User: What is the target, and where does the binder sit?

Target: MSDDPDMQTDNATNISGADTSEDAGPFLIIAQYIKDLSFENPRGMEALSAIQQNPDVSVDVRTNAQPLGEDGLFEVSVFIRAEATLEDVPVFIVELTYSGIVQVSGVQEEEVKPIVLIEGPRHLFPFARAIVSNAVRDGGFPPLMINPIDFSALFIEQHVDSDGSDI

Starting antibody Fv: VH: QVQLVESGAEVKKPGSSVKVSCKASGGTFSSLVISWVRQAPGRGLEWMGRFVAKYDRANYAQNFPGRVTITADKSTSTVYMELRSLTSDDTAVYYCARESWWSYLDVWGQGTMVTVSS VL: AIRMTQSPSTLSASVGDRVTITCRASQTNNNWLAWYQQKPGKAPKLLIYDASKLQSGVPSRFSGSGSGTEFTLTISSLQPDDFATYYCQQEGDRGRLTFGQGTRLEIK

Folding the sequences together gives this model.
Amino acid sequence: MSDDPDMQTDNATNISGADTSEDAGPFLIIAQYIKDLSFENPRGMEALSAIQQNPDVSVDVRTNAQPLGEDGLFEVSVFIRAEATLEDVPVFIVELTYSGIVQVSGVQEEEVKPIVLIEGPRHLFPFARAIVSNAVRDGGFPPLMINPIDFSALFIEQHVDSDGSDI
Amino acid sequence: QVQLVESGAEVKKPGSSVKVSCKASGGTFSSLVISWVRQAPGRGLEWMGRFVAKYDRANYAQNFPGRVTITADKSTSTVYMELRSLTSDDTAVYYCARESWWSYLDVWGQGTMVTVSS
Amino acid sequence: AIRMTQSPSTLSASVGDRVTITCRASQTNNNWLAWYQQKPGKAPKLLIYDASKLQSGVPSRFSGSGSGTEFTLTISSLQPDDFATYYCQQEGDRGRLTFGQGTRLEIK
């Protein structure tokens, strides 16, 4: 067994936009931020009583990336929409766009987009899901727990295997 | 550096199929992303789909449901586009093009004229 | 699906003129936008990528700008070689590529 002090995690120190690089890899998150967050309770008090009726919750997760003009820099975004309904009437709606500035270096051009759209969201998503959970709780509802997402599968579905069937 | 050479012009009857080839040279085939774009005479550009060599997969535009198949032969560095159930509206020049960054078409084949006439 | 609309559809201009062509997307998506030039009987040629970056070998009189839903291609001083058809193109939803309908630039 080894008690290795070199196993400390470095990722938490880079979330505030600092340009510090601790461990050069092909992928670095420079900054993270809420780009947009909304929570709606369109029925007010009636919606709060609907909690006891076990509303249906749907969650939609999408990803996007855009180049920032400087080589290797991208804004990666995770969009989450969660909607609770009772008999097709909204109980609550939460929408989040959670974004990060990602730097990719030392990789071939054809690898950049998969890295940005797989590894970027993979690292942003735990924060995004926590923000959504807290928004739902602060809205007076039980915290929403969003299951893990396979972002590799999502990328392949959206950019590699699209056959037009989901028009 | 990368060069794309397409197969020759074809004349087809309505209801048949056409298969256009695009041979790539000057680069690593397994890293290529190849789009197919067509252009009817006097008309604009229409994206048909792409082949992604890294994954050995294709994806397709919505306006050709079930009619297009894009494949490749790695041993000859050739990508193929097959369009089925041809009509006169399919008369066009068919281009293959390399995608840079999976977005930009920076190298183009010379185009293949396909004429569909009864 | 994202539609790309160019304006104008046809533009007449003289050598030396400054020309602007606009491309509008039906909704905000991303800035992976390109501009192409096509001359009759030839394949298109990439001019601008990433909305504003000039492709290698393209004259500096060409420039691109814009973000979100509106993008422009500007030719600062038209040359005889610039009379052609111009297309914008963006990555739309699910990685699909979408072209604008084209703008034909004619000599006046």
């Amino acid at each position: 067994m080894s008690d290795d002090p070199d196993m400390q995690t470095d990722n938490a120190t880079n979330i505030s936009g600092a340009d510090t690089s601790e461990d050069a890899g092909p992928f670095l998150i420079i900054a993270q931020y809420i780009k947009d967050l909304s929570f709606e309770n369109p029925r007010g008090m009636e919606a709060l009583s609907a909690i006891q009726q076990n509303p249906d919750v749907s969650v939609d997760v999408r990803t996007n990336a855009q180049p920032l003009g400087e080589d290797g820099l991208f804004e990666v975004s995770v969009f989450i929409r969660a909607e609770a309904t009772l008999e097709d009437v909204p109980v609550f709606i939460v929408e989040l766009t959670y974004s990060g500035i990602v730097q990719v270096s030392g990789v071939q051009e054809e690898e950049v987009k998969p890295i940005v759209l797989i590894e970027g969201p993979r690292h942003l998503f735990p924060f995004a899901r926590a923000i959504v959970s807290n928004a739902v709780r602060d809205g007076g509802f039980p915290p929403l727990m969003i299951n893990p997402i396979d972002f590799s599968a999502l990328f392949i579905e959206q950019h590699v295997d699209s056959d037009g069937s989901d028009i | 550096q990368v060069q794309l050479v397409e197969s020759g012009a074809e004349v087809k009857k309505p209801g048949s199929s056409v298969k256009v080839s695009c041979k790539a040279s000057g680069g690593t085939f397994s890293s290529l992303v190849i789009s197919w774009v067509r252009q009817a005479p006097g008309r604009g550009l229409e994206w048909m789909g792409r082949f992604v060599a890294k994954y050995d997969r294709a994806n397709y535009a919505q306006n050709f449901p079930g009619r297009v198949t894009i494949t490749a032969d790695k041993s000859t560095s050739t990508v193929y586009m097959e369009l089925r159930s041809l009509t006169s509206d399919d008369t066009a020049v068919y281009y293959c093009a390399r995608e840079s960054w999976w977005s930009y078409l920076d190298v183009w084949g010379q185009g293949t004229m396909v004429t569909v006439s009864s | 699906a994202i539609r790309m609309t160019q304006s104008p559809s046809t533009l007449s201009a003289s050598v030396g003129d400054r020309v602007t062509i606009t491309c509008r997307a039906s909704q905000t998506n991303n800035n992976w936008l390109a501009w192409y030039q096509q001359k009759p009987g030839k394949a298109p040629k990439l001019l601008i990528y990433d909305a504003s970056k000039l492709q290698s070998g393209v004259p500096s009189r060409f420039s691109g700008s814009g973000s979100g839903t509106e993008f422009t291609l500007t030719i600062s001083s038209l040359q005889p070689d610039d009379f052609a058809t111009y297309y914008c193109q963006q990555e739309g939803d699910r990685g699909r590529l979408t072209f604008g309908q084209g703008t034909r630039l004619e000599i006046k």

Reply: The target is SecB, a protein-export chaperone from Alphaproteobacteria. The site spans a strand patch around A65 to P67 and F74, helical stretches around E109 to P114 and F155 to V160, and loops carrying D71 and D161. Every structure and binding effect here is computed, not measured. H: and L: mark the antibody's heavy and light chains, each numbered sequentially, and target residues have no prefix.

User: In the first step, L:E91 in CDR-L3 starts with a salt bridge to K113. Tell me what L:E91I does to predicted affinity.

Reply: It lowers it, so the starting design remains the parent sequence. The variant has no reliable pose. Isoleucine cannot pair with lysine, which suggests that the negative charge matters here.

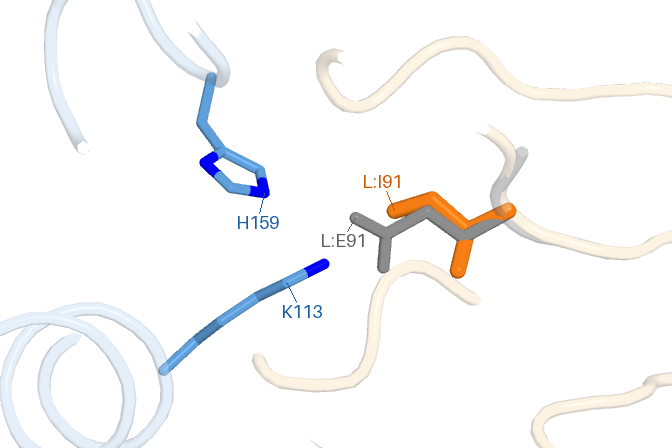
L:E91I near K113 and H159, with the variant laid onto the earlier pose, the old side chain gray, the new one orange and target residues blue. Here and below, any dashes link polar atoms that lie close in one sampled model; the text counts only contacts that most of the models share.

User: L:N30 in CDR-L1 only grazes N64, A65 and Q66. Is L:N30R predicted to improve on the parent sequence?

Reply: No, it is roughly equal and is not kept. The pose shifts, and the arginine lies against L117 and hydrogen-bonds to H159. Heavy-chain contacts with E110, K113 and V160 are lost, perhaps cancelling the gains.

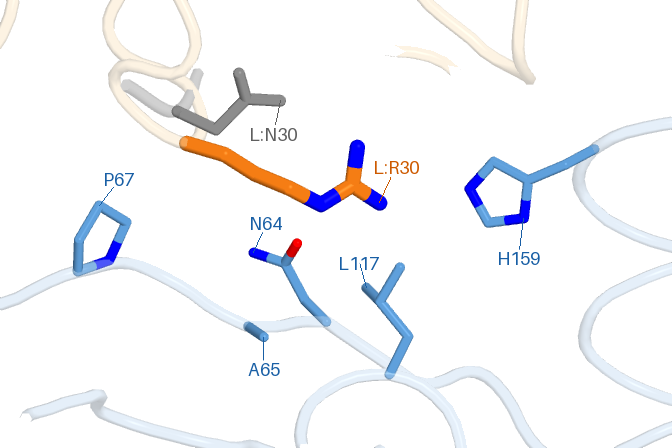
L:N30R among N64, A65, P67, L117 and H159, with the old binder laid onto the new pose.

User: L:N31 hydrogen-bonds to Q66, while L:K53 in CDR-L2 touches G69 and forms a salt bridge with D71. If we make L:N31T and L:K53N, do we lose predicted affinity?

Reply: Yes, it falls, and both swaps are dropped. No dependable pose emerges. Threonine may not reach Q66 and asparagine lacks the charge for D71, so either could be responsible.

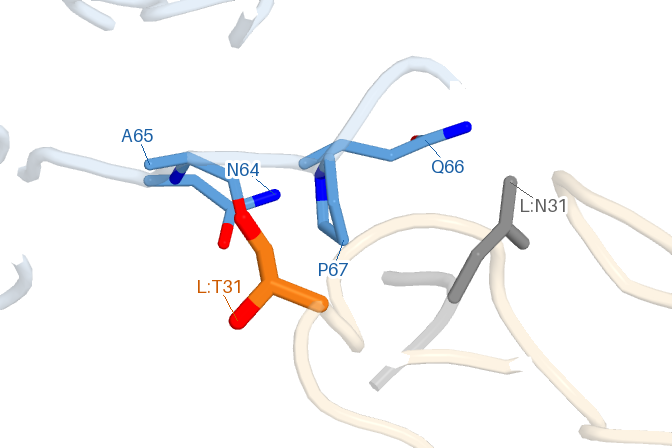
L:N31T beside N64, A65, Q66 and P67.

User: H:S100 in CDR-H3 hydrogen-bonds to E109. What does H:S100M do to predicted affinity?

Reply: It raises it, and this variant becomes the parent sequence. Methionine rests against E109, while H:Y55 moves from V160 to I156 and L:R94 reaches D163. The serine's hydrogen bond seems dispensable, and the gain may come from closer packing or those wider adjustments.

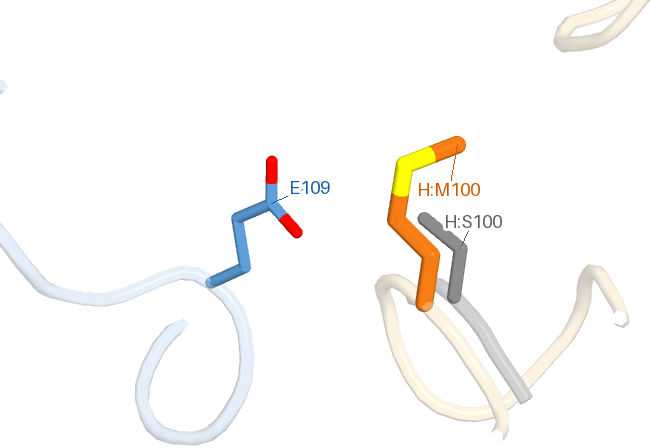
H:S100M next to E109.

User: Next door, H:W101 lies against F74, E109 and V112. Is H:W101R a predicted improvement?

Reply: Yes, and it is carried forward. Arginine gives up F74 and V112 but keeps touching E109 and forms a salt bridge with it. A close approach between the like charges of H:D106 and E109 also disappears. Better charge matching probably outweighs the lost aromatic packing and a lost bridge from L:R96 to D166.

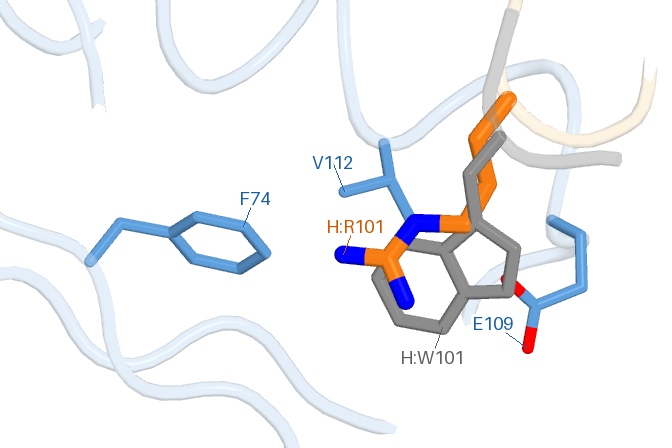
H:W101R with F74, E109 and V112.

User: L:N29 in CDR-L1 now just brushes Q66. If we make L:N29D, does predicted affinity drop?

Reply: No, it holds about level, and the parent sequence stays. Aspartate only skims N64 and Q66, so its charge probably has little to act on.

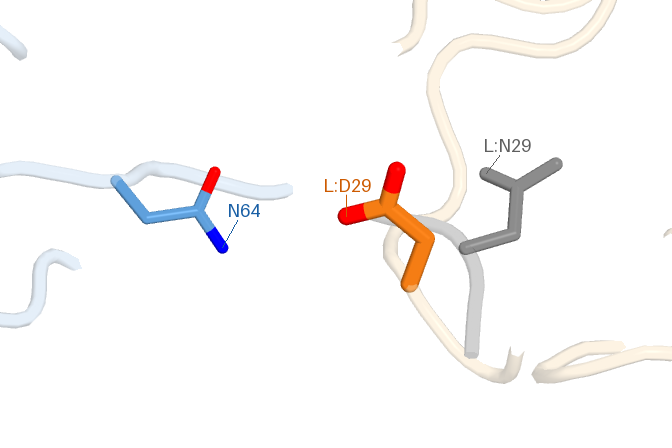
L:N29D near N64.

User: H:S31 in CDR-H1 touches E110, L:N29 still brushes Q66, and L:A51 in CDR-L2 has no lasting contact. Tell me what H:S31K, L:N29D and L:A51V together do to predicted affinity.

Reply: They raise it, and all three enter the parent sequence. The lysine lies against E110 and hydrogen-bonds to Q108, while L:D29 and L:V51 stay marginal. L:N31 also gains a hydrogen bond to the P67 backbone. A positive charge plausibly suits this acidic patch, but no swap can take the credit alone.

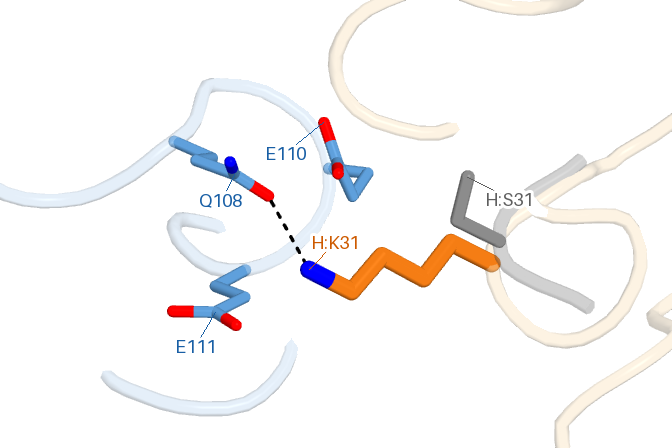
H:S31K beside Q108, E110 and E111.

User: H:K31 now contacts Q108 and E110, while L:D29 and L:N30 sit loosely by the strand around Q66. Is the variant with H:K31S, L:D29F and L:N30T predicted to be better?

Reply: No, roughly equal, so it is set aside. Serine keeps E110 but loses Q108, phenylalanine hardly engages, and threonine settles against Q66. H:K54 gains a salt bridge with E111. These gains may offset the loss, or the lysine at H:31 may simply contribute little.

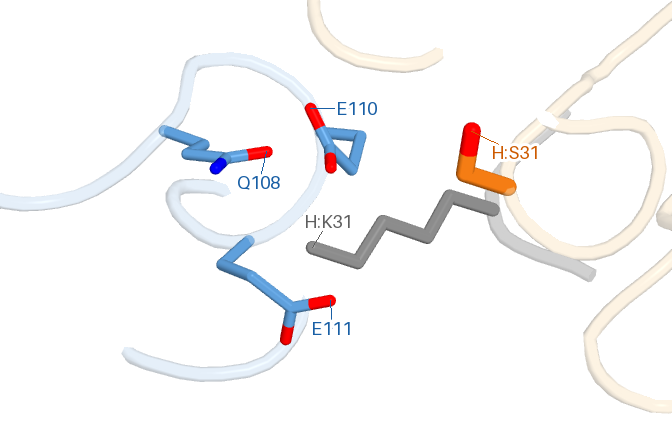
H:K31S with Q108, E110 and E111.

User: H:M100 and H:R101 both lie against E109, the arginine with a salt bridge. If we make H:M100A and H:R101F, do we lose predicted affinity?

Reply: Yes, it falls sharply, and neither is kept. Alanine scarcely reaches E109. Phenylalanine touches E109 and V112 but cannot form the bridge. Both earlier favorable swaps are removed at once, so lost bulk and lost charge may each contribute.

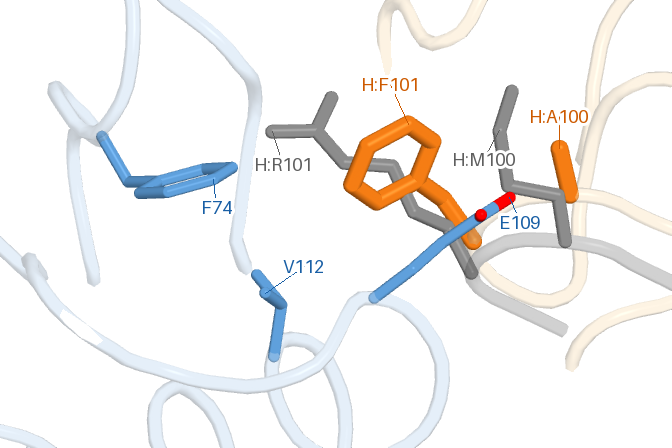
H:R101F and H:M100A near F74, E109 and V112.

User: H:K31 contacts Q108 and E110, and L:K53 pairs with D71. What do H:K31D and L:K53T do to predicted affinity?

Reply: They lower it, and the parent sequence stands. Aspartate puts a negative charge close to E110, and threonine loses hold of D71. Repulsion and the missing salt bridge are both likely costs.

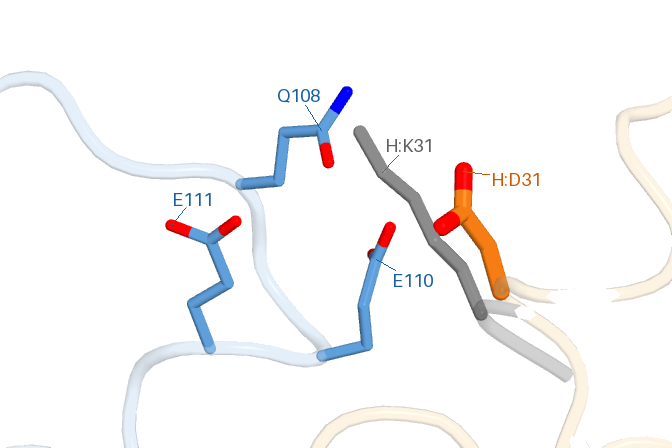
H:K31D beside Q108, E110 and E111.

User: L:L33 in CDR-L1 makes no lasting target contact, and L:D50 in CDR-L2 touches P67. Are L:L33F and L:D50E predicted to be an improvement?

Reply: Yes, and both join the parent sequence. Glutamate still touches P67, phenylalanine stays off the target, and H:N59 gains a hydrogen bond to the D161 backbone. The contacts do not clearly explain the gain, though the loops may be sitting differently.

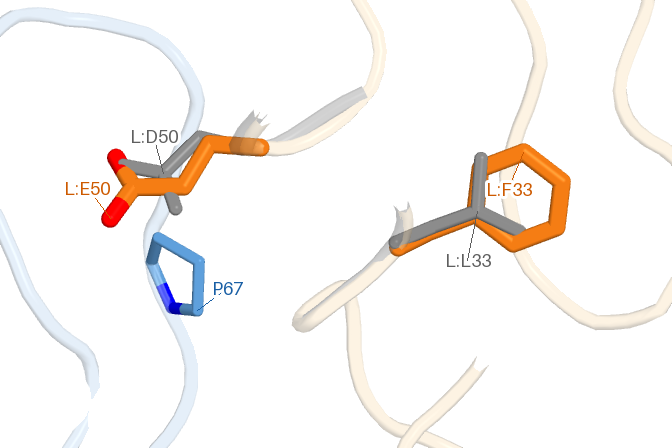
L:D50E and L:L33F near P67.

User: H:R57 in CDR-H2 lies against V160 and forms a salt bridge with D161. H:M100 now only grazes E109, and L:E50 touches P67. If we make H:R57K, H:M100I and L:E50D, do we lose predicted affinity?

Reply: Yes, it falls, so none is kept. Lysine touches I156 and V160 but loses D161, as does L:R94. The other swaps leave their own contacts much as before. Arginine's longer reach may matter, although reversing L:D50E or branching H:100 could also contribute.

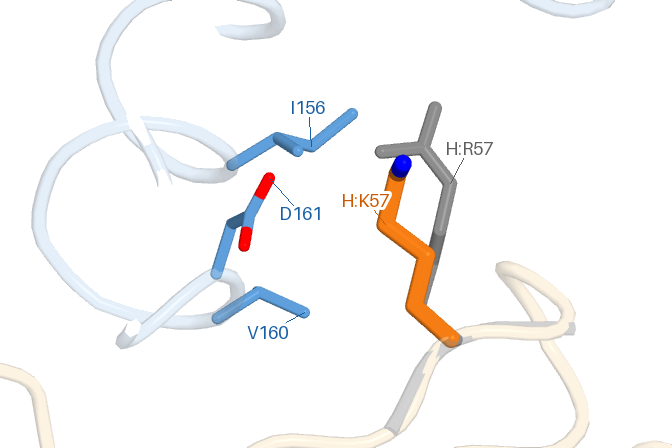
H:R57K with I156, V160 and D161, the old binder laid onto the new pose.

User: H:S103 in CDR-H3 just skims K113. Tell me what H:S103G does to predicted affinity.

Reply: It leaves it about unchanged, and the parent sequence stays. Glycine makes no lasting contact, so the serine side chain probably adds little.

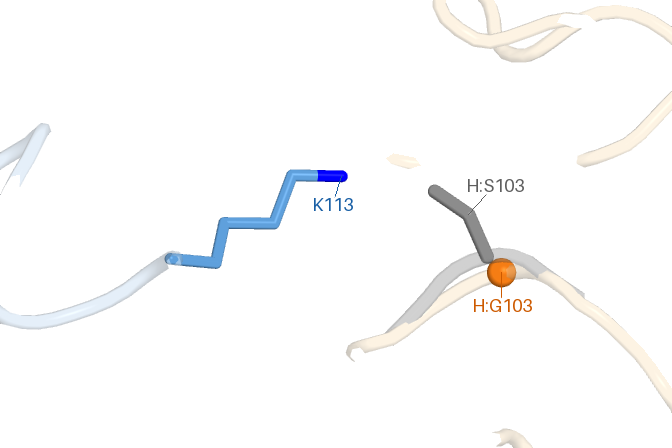
H:S103G near K113.

User: H:K31 now forms a salt bridge with E110, and L:K53 with D71. L:W32 in CDR-L1 hydrogen-bonds to the A65 backbone and lies against A65, Q66, P67, F74 and K113. Is the variant with H:K31Y, L:W32Y and L:K53L a predicted improvement?

Reply: No, a step backward, and it is dropped. H:Y31 and L:L53 touch their acidic neighbors without pairing charges, although H:R101 picks up D71. L:Y32 keeps the backbone bond but loses Q66 and F74. The smaller ring and the missing charges could each be to blame.

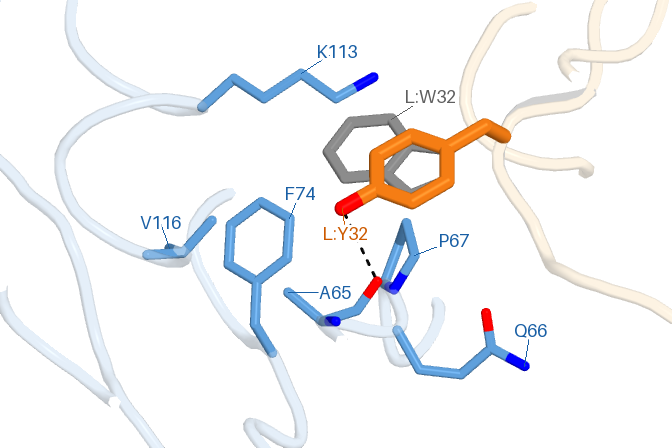
L:W32Y among A65, Q66, P67, F74, K113 and V116.

User: H:R101 touches V112 and pairs with E109, L:D29 brushes Q66, and L:W32 spans the strand patch and K113. If we make H:R101K, L:D29Y and L:W32N, does predicted affinity drop?

Reply: Yes, and the parent sequence stands. Lysine touches E109 without the salt bridge, and asparagine hardly reaches A65 and P67. Tyrosine gains contact and a backbone hydrogen bond with N64, apparently too little to replace what arginine and tryptophan supply.

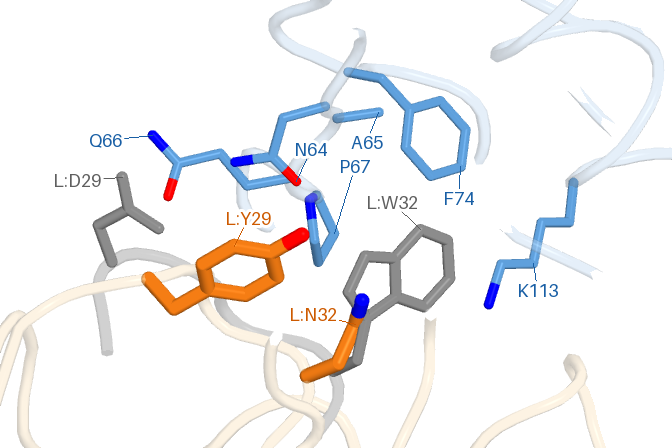
L:W32N and L:D29Y with N64, A65, Q66, P67, F74 and K113.

User: H:K31 pairs with E110. H:W102 in CDR-H3 hydrogen-bonds to the E110 backbone and lies against K113, P114, F155 and V160. What do H:K31N and H:W102V do to predicted affinity?

Reply: They lower it greatly, leaving no reliable pose, and neither is kept. Valine can neither span both helices nor donate the indole's hydrogen bond. Since serine is tolerated at H:31 in an earlier combination, the tryptophan is the likelier cause, though it is not tested alone.

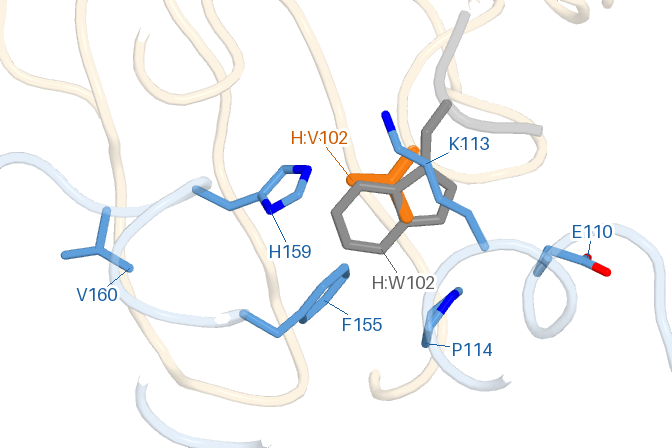
H:W102V with E110, K113, P114, F155, H159 and V160.

User: Which design is best overall?

Reply: The current parent sequence, carrying H:S31K, H:S100M, H:W101R, L:N29D, L:L33F, L:D50E and L:A51V. It is predicted to bind far better than the start, with a confidently modelled interface.

Final design: VH: QVQLVESGAEVKKPGSSVKVSCKASGGTFSKLVISWVRQAPGRGLEWMGRFVAKYDRANYAQNFPGRVTITADKSTSTVYMELRSLTSDDTAVYYCAREMRWSYLDVWGQGTMVTVSS VL: AIRMTQSPSTLSASVGDRVTITCRASQTDNNWFAWYQQKPGKAPKLLIYEVSKLQSGVPSRFSGSGSGTEFTLTISSLQPDDFATYYCQQEGDRGRLTFGQGTRLEIK

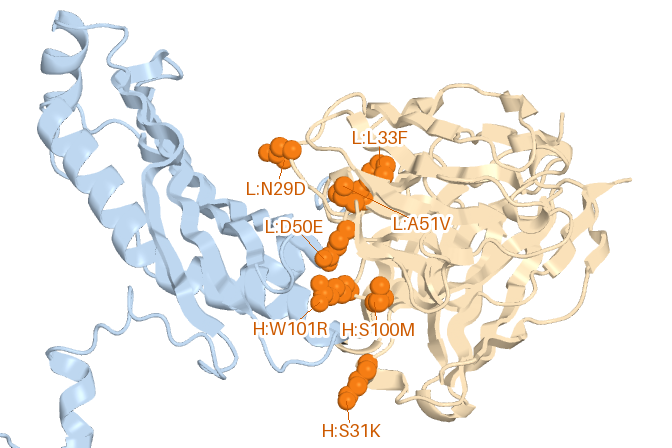
The whole final complex, with the target pale blue, the binder pale orange and side chains that differ from the start as orange spheres.

User: What does this target want from a binder?

Reply: The predictions favor large aromatic side chains surrounded by matched charges. H:W102 spans the helices at P114 and F155, L:W32 covers P67 and F74, and H:Y55 lies along F155, I156 and V160. L:N31 adds a hydrogen bond to the P67 backbone.

Single swaps support arginine at H:101 for E109, methionine over serine at H:100, and glutamate at L:91 for K113. Combined swaps suggest keeping H:R57 for D161, L:K53 for D71, and the L:F33 and L:E50 pair. Lysine at H:31 suits E110 but seems optional, while L:29, L:30 and H:103 appear tolerant.

The predictions argue against shrinking either tryptophan, placing an acid beside E110, or removing the charges that pair with K113, E109 and D71. Even lysine in place of arginine loses the modelled salt bridges at H:57 and H:101, so reach and shape probably matter along with charge.